# Designing a nanobody against a bacterial BMC domain-containing protein

The target is a bacterial BMC domain-containing protein, or possibly one domain of it: MRNALGMVETMGNVGVVEASDAMVKAAEVTLVGKVNVGGGIVTTFIRGDVAAVKAATDAGAAAAERVGELRSVHVIPRPDAEIEKIVPHLNS

The starting nanobody, numbered sequentially along its chain: QVQLQESGGGLVQPGGSLRLSCAASGSIFPIILMGWYRQPPGKQREWVATIFINLGPFYADSVKGRFAISRDNAKNTVYLQMNDLKPEDTAVYYCNANDEEEGSWGQGTQVTVSS

Backbone model:
């Protein structure tokens, strides 16, 4: 099964909570990780089909932006299947 | 799409070091993640290390503390510094890169650790 990978990067945990909540409400996606990258920057990861992930990341970015905390958004629509081996490690 | 070229493999004694390089070309999008995988003789390909565009590296437990991944975003190149090599590190090492379209693989470079 092909699963797109979505990422929303925010400054601080408040932004990532707002983004994560908005993403799972906007589309059929799964939260698969959250990583603190230092300097107060936090990245949350979602998986789902391409359309769901794109819709979710749009909603998540909008939610993060409303609190002034959005830093970046990335979507990989067709990740290599071996990315599944990385997913369990996307929590820090 | 993205083309990947690995280099730096070879024969080394246990305890030795090698530095692998993987140069990416042909992308019109930022490469969001790059990483290394390896296929030991007669075994399935296994994950080694990954580095994302904006966040720090991730490692398989078997290589933590011995291997270091880094990337040069200006050159779209990822490196794998392999230290304290062991016979079980013998494998073909593959570079993988994922941009905003899809994932791509290199052709692999052989690493052999033997006395």
């Amino acid at each position: 099964m092909r699963n797109a990978l979505g990422m929303v990067e925010t400054m601080g945990n408040v932004g990532v909570v707002e983004a994560s909540d908005a993403m799972v409400k906007a589309a059929e996606v799964t939260l698969v990780g959250k990583v603190n990258v230092g300097g107060g920057i936090v990245t949350t990861f979602i998986r789902g089909d391409v359309a769901a992930v794109k819709a979710a990341t749009d909603a998540g970015a909008a939610a993060a932006e409303r609190v002034g905390e959005l830093r970046s958004v990335h979507v990989i629509p067709r990740p290599d299947a071996e990315i599944e081996k990385i997913v369990p490690h996307l929590n820090s | 799409q993205v083309q990947l070229q690995e280099s730096g493999g070879g024969l080394v004694q246990p305890g030795g070091s090698l530095r692998l390089s993987c140069a990416a070309s042909g992308s019109i999008f930022p490469i969001i993640l790059m990483g290394w995988y390896r296929q030991p003789p007669g075994k399935q390909r296994e994950w080694v290390a990954t580095i994302f565009i904006n966040l720090g590296p991730f490692y398989a437990d078997s290589v933590k503390g011995r291997f270091a991944i880094s990337r040069d975003n200006a050159k779209n190149t990822v490196y794998l510094q392999m230290n304290d090599l062991k016979p079980e590190d013998t494998a073909v090492y593959y570079c993988n890169a994922n941009d905003e379209e899809e994932g791509s693989w290199g052709q692999g470079t052989q690493v052999t650790v033997s006395s």

All structures and binding outcomes here are computed predictions, not measurements.

## The CDR loops and the target's nonpolar surface

The first candidate mutates F to G at position 58, in the binder's CDR2, and is predicted to bind far more weakly than the starting design, our reference. F58 rests against the target's V35, on a strand, and L90, on a helix. Glycine has no side chain to cover these nonpolar residues, which probably explains why no reliable pose emerges.

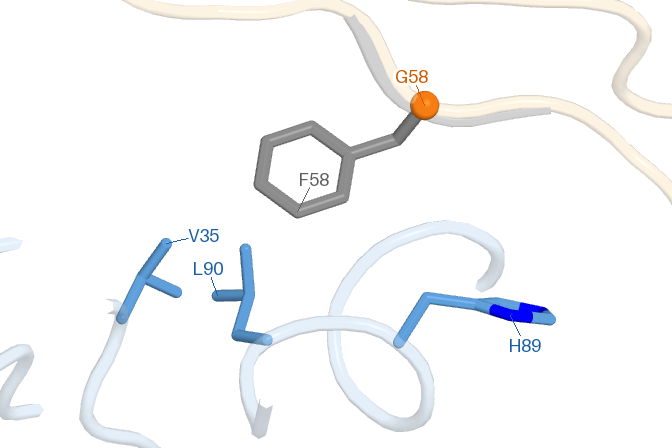
F to G at position 58, overlaid on the reference pose near target V35, H89 and L90, with the old side chain in gray, the new in orange and target residues in blue. Throughout, dashed lines are the polar contacts of just the one model drawn; the text counts only contacts that most of the models share.

Changing F to K at position 52, also in CDR2, comes out far behind in the prediction. The reference's ring lies against target M7, F45 and L90. Lysine would bring a charge into that oily patch, a likely reason this candidate has no convincing placement on the target.

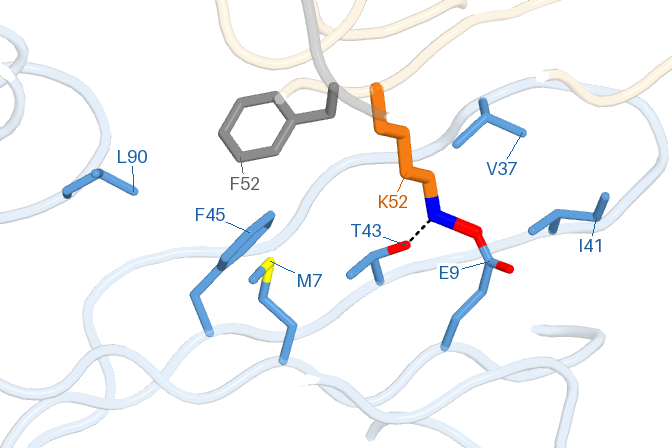
F to K at position 52, with target residues including M7, F45 and L90.

In CDR1, L to R at position 33 is predicted to bind much more weakly. L33 nestles against the target's I76 and I83, while the arginine version yields no dependable pose. Isoleucines offer nothing to compensate a long, charged side chain for the water it would lose.

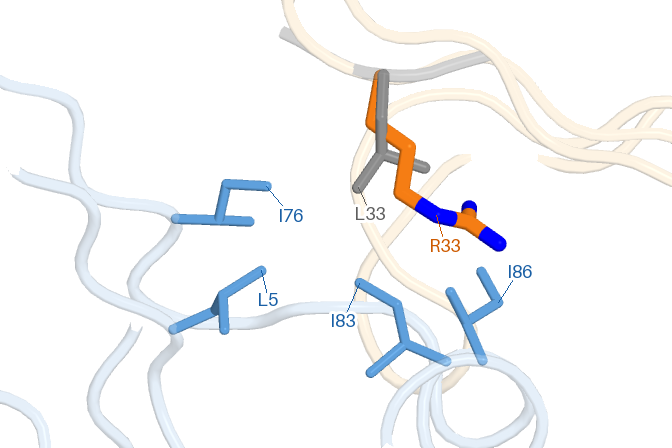
L to R at position 33, overlaid on the reference pose near target L5, I76, I83 and I86.

With N to D at position 96, in CDR3, the candidate falls far behind in the prediction. N96 only grazes the target's D80, but aspartate would put one negative charge beside another. Repulsion is plausible, though the modelled pose is too uncertain to confirm it.

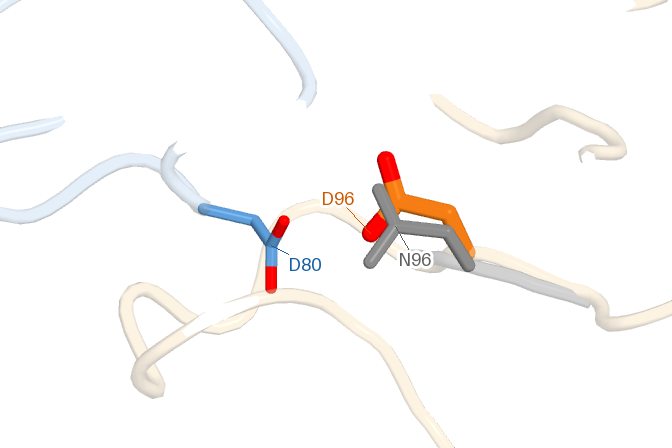
N to D at position 96, overlaid on the reference pose beside target D80.

Back in CDR2, F to Q at position 52 is predicted to bind far more weakly, again without a trustworthy pose. Glutamine is neutral, so lysine's charge cannot be the whole story. A polar amide seems a poor substitute for a ring against target M7, F45 and L90.

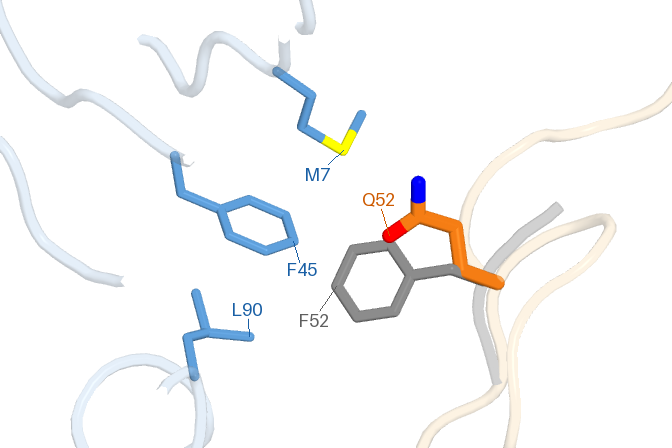
F to Q at position 52, overlaid on the reference pose near target M7, F45 and L90.

F to I at position 52 also lands far behind in the prediction, and its placement is uncertain. Isoleucine is hydrophobic, but shorter than phenylalanine and branched near the backbone. Together, the substitutions suggest that this patch needs the reach and flat shape of the ring. The starting design remains the reference.

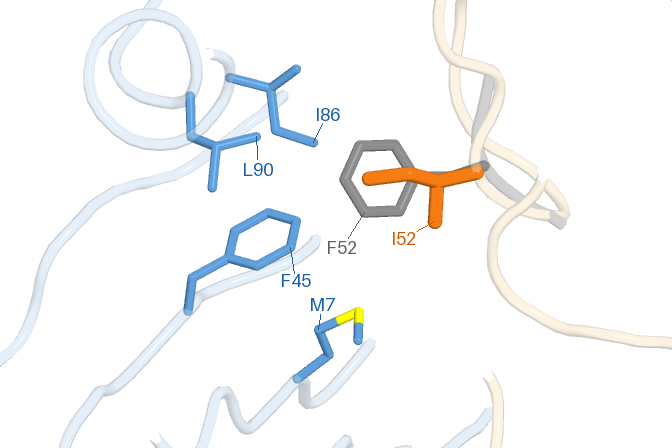
F to I at position 52, with target M7, F45, I86 and L90.

## CDR3 and the target loop around D80

The mutation N to Y at position 98 is predicted to bind more tightly. N98 touches target I76 and I83 and hydrogen-bonds to the backbone of D80. Tyrosine keeps that bond and the I76 contact, and lies against P79 and D80 in place of I83. Aromatic rings pair well with proline, so better coverage of this loop may explain the gain. Elsewhere, binder N54 picks up a hydrogen bond to target S72. This candidate becomes the reference.

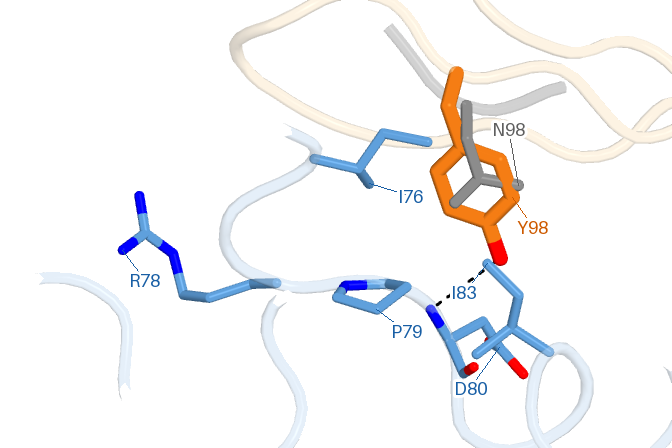
N to Y at position 98, with target I76, R78, P79, D80 and I83.

## Along the length of CDR2

Swapping N to H at position 54 leaves predicted binding about the same. N54 hydrogen-bonds to target E9 and S72, whereas histidine only brushes them and H74. A new contact between binder L55 and target T43 may offset the loss. The reference keeps N54.

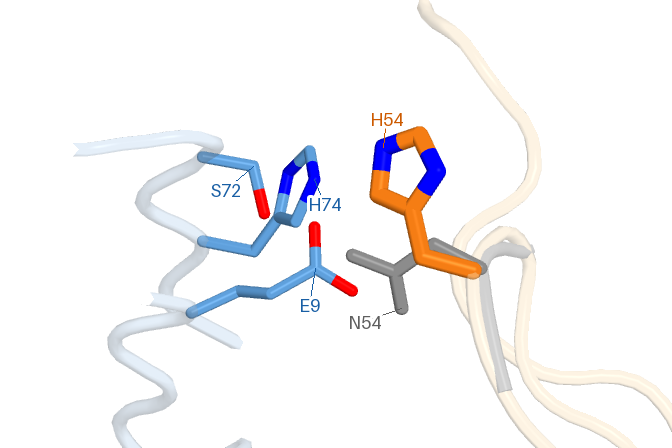
N to H at position 54, with target E9, S72 and H74.

Y to N at position 59 comes out roughly level in the prediction. Y59 sits at the fringe, just reaching the target's H89, and asparagine makes no lasting contact. Binder Y98 also trades its packing against target D80 for a hydrogen bond, with no apparent net effect.

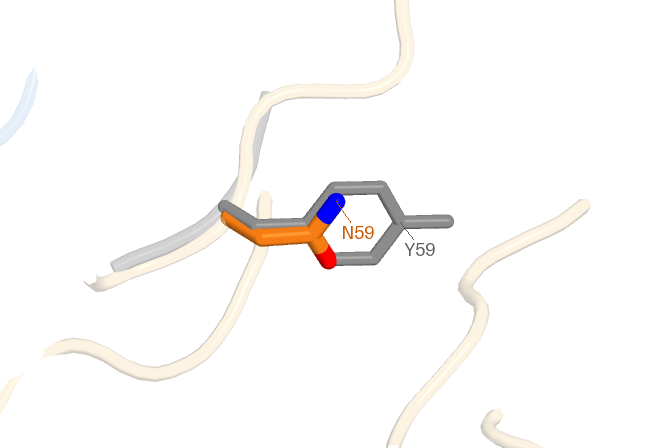
Y to N at position 59, with no target residue near enough to draw.

For Y to H at position 59, predicted binding again hardly changes. Histidine has no consistent contact with the target either, though binder L55 gains one with target T43. Position 59 appears to contribute little, and its tyrosine stays.

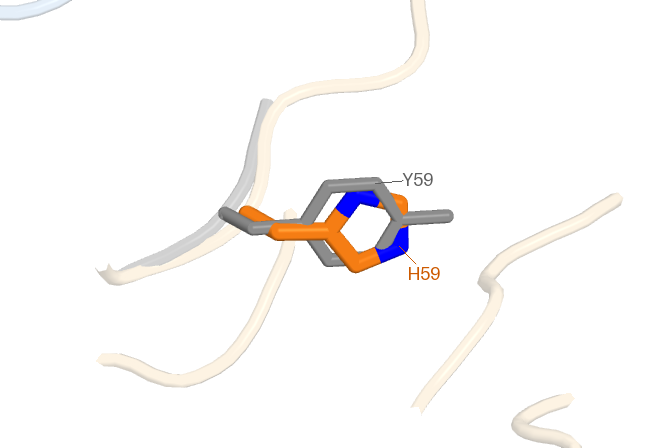
Y to H at position 59, with no target residue near enough to draw.

Next comes G to L at position 56, which is predicted to bind more tightly. Glycine makes no sustained contact, while leucine settles onto the target's V35, V37, T43 and F45. Covering this largely nonpolar strand surface is the likely benefit.

The neighbors adjust too. Binder F52 reaches target L5, F58 reaches F45, and N54 hydrogen-bonds to T43 instead of S72. Binder I32 lets go of target M7, and L55 of V35. The new reference carries L56 and Y98.

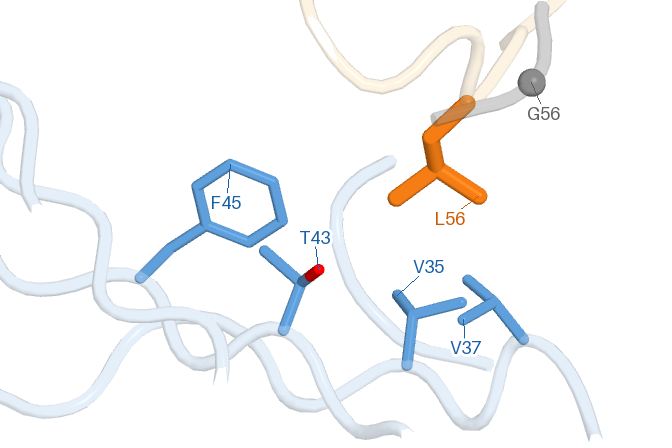
G to L at position 56, with target V35, V37, T43 and F45.

I to Q at position 53 comes out behind in the prediction and is dropped. Isoleucine leans on the target's H74, and glutamine replaces that packing with a hydrogen bond to the same residue. An amide can bond to water just as readily, so the new bond may not repay the lost nonpolar contact.

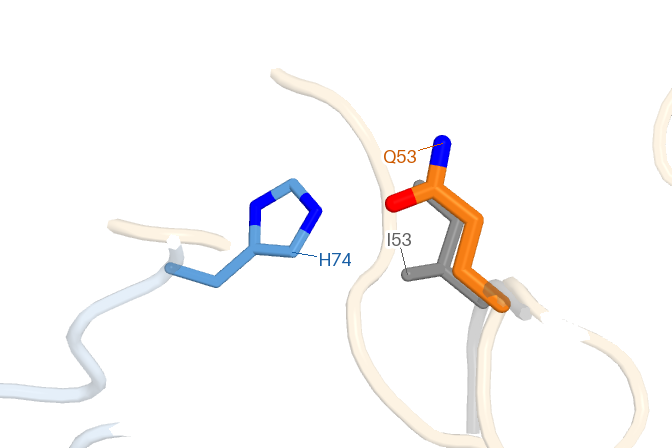
I to Q at position 53, beside target H74.

## CDR3 positions 98 and 99

Going from Y to G at position 98 gives a candidate predicted to bind far more weakly. Tyrosine covers target I76, P79 and D80 and hydrogen-bonds to D80, while glycine has only a backbone-to-backbone bond with D80. The pose shifts: binder N54 loses its packing on target E9, L56 leaves V37, and W105 loses its bond to D80. The ring may therefore help hold the whole nanobody in position.

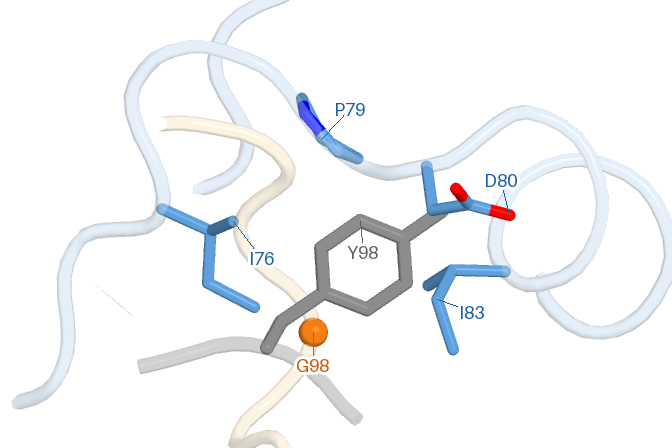
Y to G at position 98, with target I76, P79, D80 and I83.

D to T at position 99 comes out ahead in the prediction. Aspartate just skims the target's I76, and threonine skims I76 and P77, so the contacts do not explain the gain. Removing a charge beside nonpolar residues might help. T99 joins L56 and Y98 in the reference.

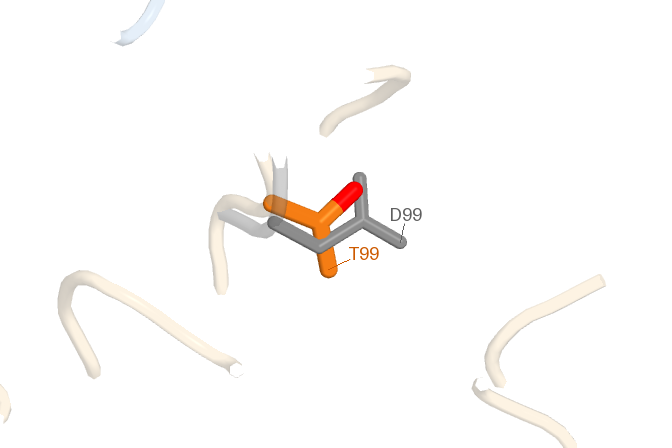
D to T at position 99, with no target residue near enough to draw.

With Y to V at position 98, the binder is predicted to bind more weakly. In the current reference, tyrosine spans target I76, P79, D80 and I83 and hydrogen-bonds to D80. Valine retains only I76, apparently too short to cover the loop.

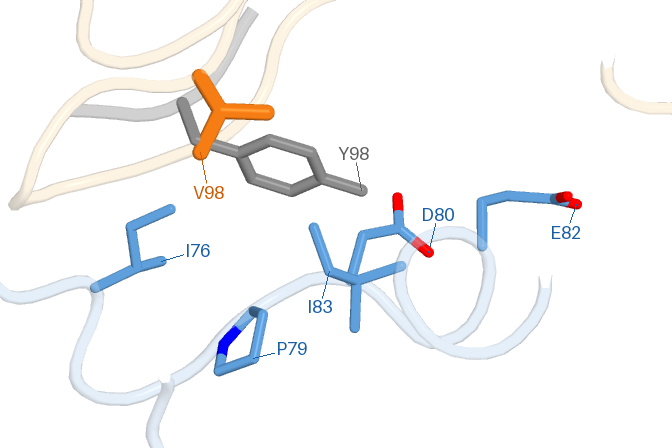
Y to V at position 98, with target I76, P79, D80, E82 and I83.

Y to W at position 98 also finishes behind in the prediction. Tryptophan keeps target I76, P79 and D80 and adds R78, but gives up I83 and the hydrogen bond to D80. Size alone seems insufficient, and tyrosine, with its blend of ring packing and hydrogen bonding, stays.

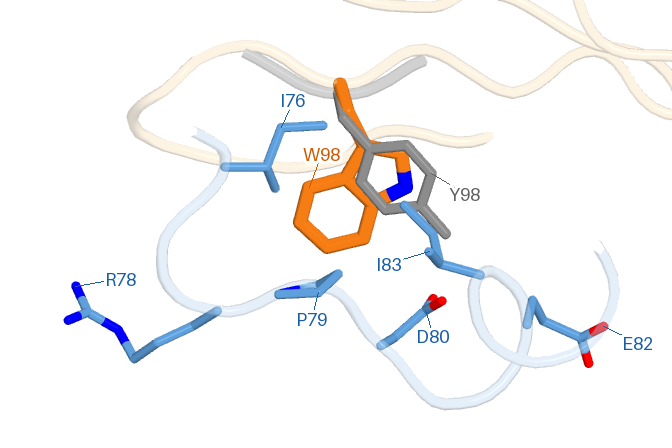
Y to W at position 98, with target I76, R78, P79, D80, E82 and I83.

## CDR2 and CDR1 on the target's strands

The mutation L to Y at position 56 is predicted to bind about as tightly as the reference. Of leucine's target partners, V35, V37, T43 and F45, tyrosine keeps only V35. Binder F52 moves from target L5, F45 and L90 to T43 and H74, while I32 regains M7. This repacking may compensate, suggesting that the surface accepts more than one bulky side chain. L56 is retained.

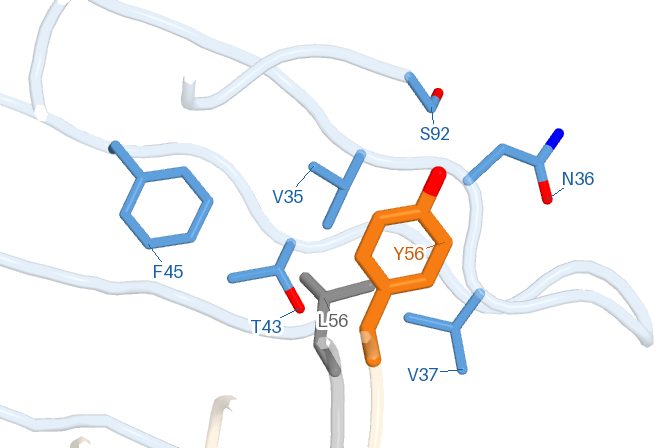
L to Y at position 56, with target residues including V35, V37, T43 and F45.

N to R at position 54 is predicted to bind more weakly. Asparagine hydrogen-bonds to target E9 and T43. Arginine forms a salt bridge with E9 and touches V37, but sits near the target's positively charged R71. Binder L56 also loses target T43 and F45, and F52 loses L5.

Repulsion and disturbed packing probably outweigh the salt bridge, along with new contacts from binder I32 to target M7 and from Y98 to the backbone of I83. The reference keeps N54.

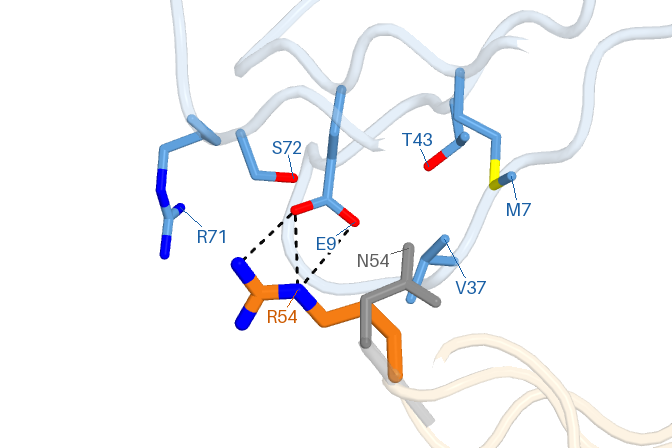
N to R at position 54, with target residues including E9, V37, T43 and R71.

In CDR1, I to G at position 32 comes out behind in the prediction. Isoleucine sits against target H74 and I76, whereas glycine scarcely reaches I76. Binder N54 gains a contact with target M7, apparently too little to make up for the uncovered strand.

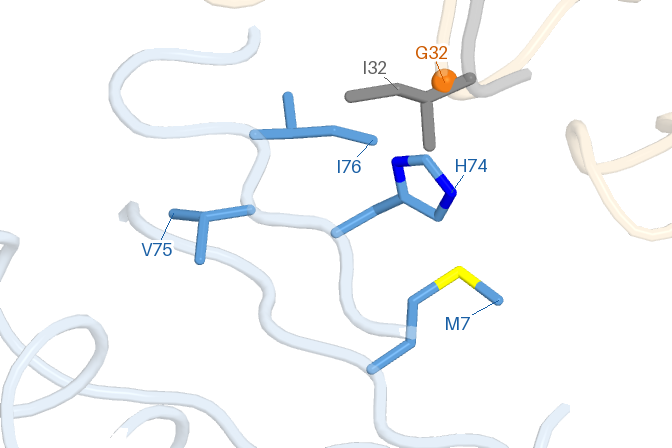
I to G at position 32, with target M7, H74, V75 and I76.

## The whole interface

The best design combines G to L at position 56, N to Y at position 98 and D to T at position 99. It has a confidently modelled interface and is predicted to bind far more tightly than the starting nanobody.

Its sequence is: QVQLQESGGGLVQPGGSLRLSCAASGSIFPIILMGWYRQPPGKQREWVATIFINLLPFYADSVKGRFAISRDNAKNTVYLQMNDLKPEDTAVYYCNAYTEEEGSWGQGTQVTVSS

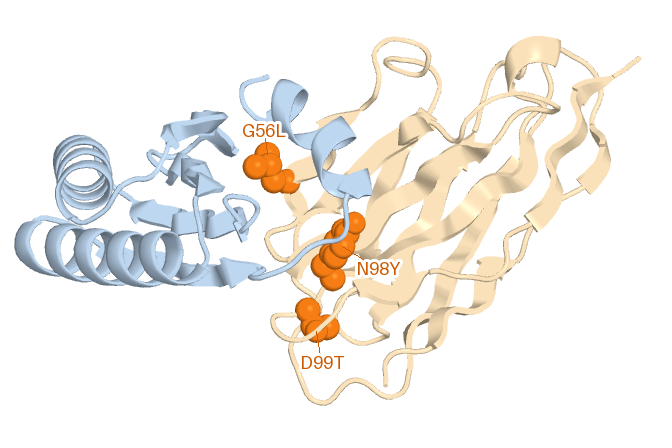
The final complex, with the target in pale blue, the binder in pale orange and the side chains that differ from the start as orange spheres.

The predictions favor broad nonpolar coverage of this target's strands and adjoining helical residues. In the binder, that means phenylalanine at 52 over target M7, F45 and L90, phenylalanine at 58 over V35 and L90, and a bulky residue such as leucine or tyrosine at 56. Aliphatic side chains at binder positions 32, 33 and 53 cover target H74 and I76.

For the target's P79 and D80 loop, they favor tyrosine at binder position 98, with threonine preferred to aspartate at 99. Position 54 accepts asparagine or histidine, and 59 tolerates both substitutions tried. Binder Y37, R45, W47, T50 and W105 contact the target from D80 to H89 in the model, but their importance is untested.

The predictions argue against charged residues at binder positions 33 and 52, an acid at 96 near target D80, and arginine at 54 near target R71. They also disfavor cutting 32, 58 or 98 down to glycine, or trading the packing at 53 for a hydrogen bond.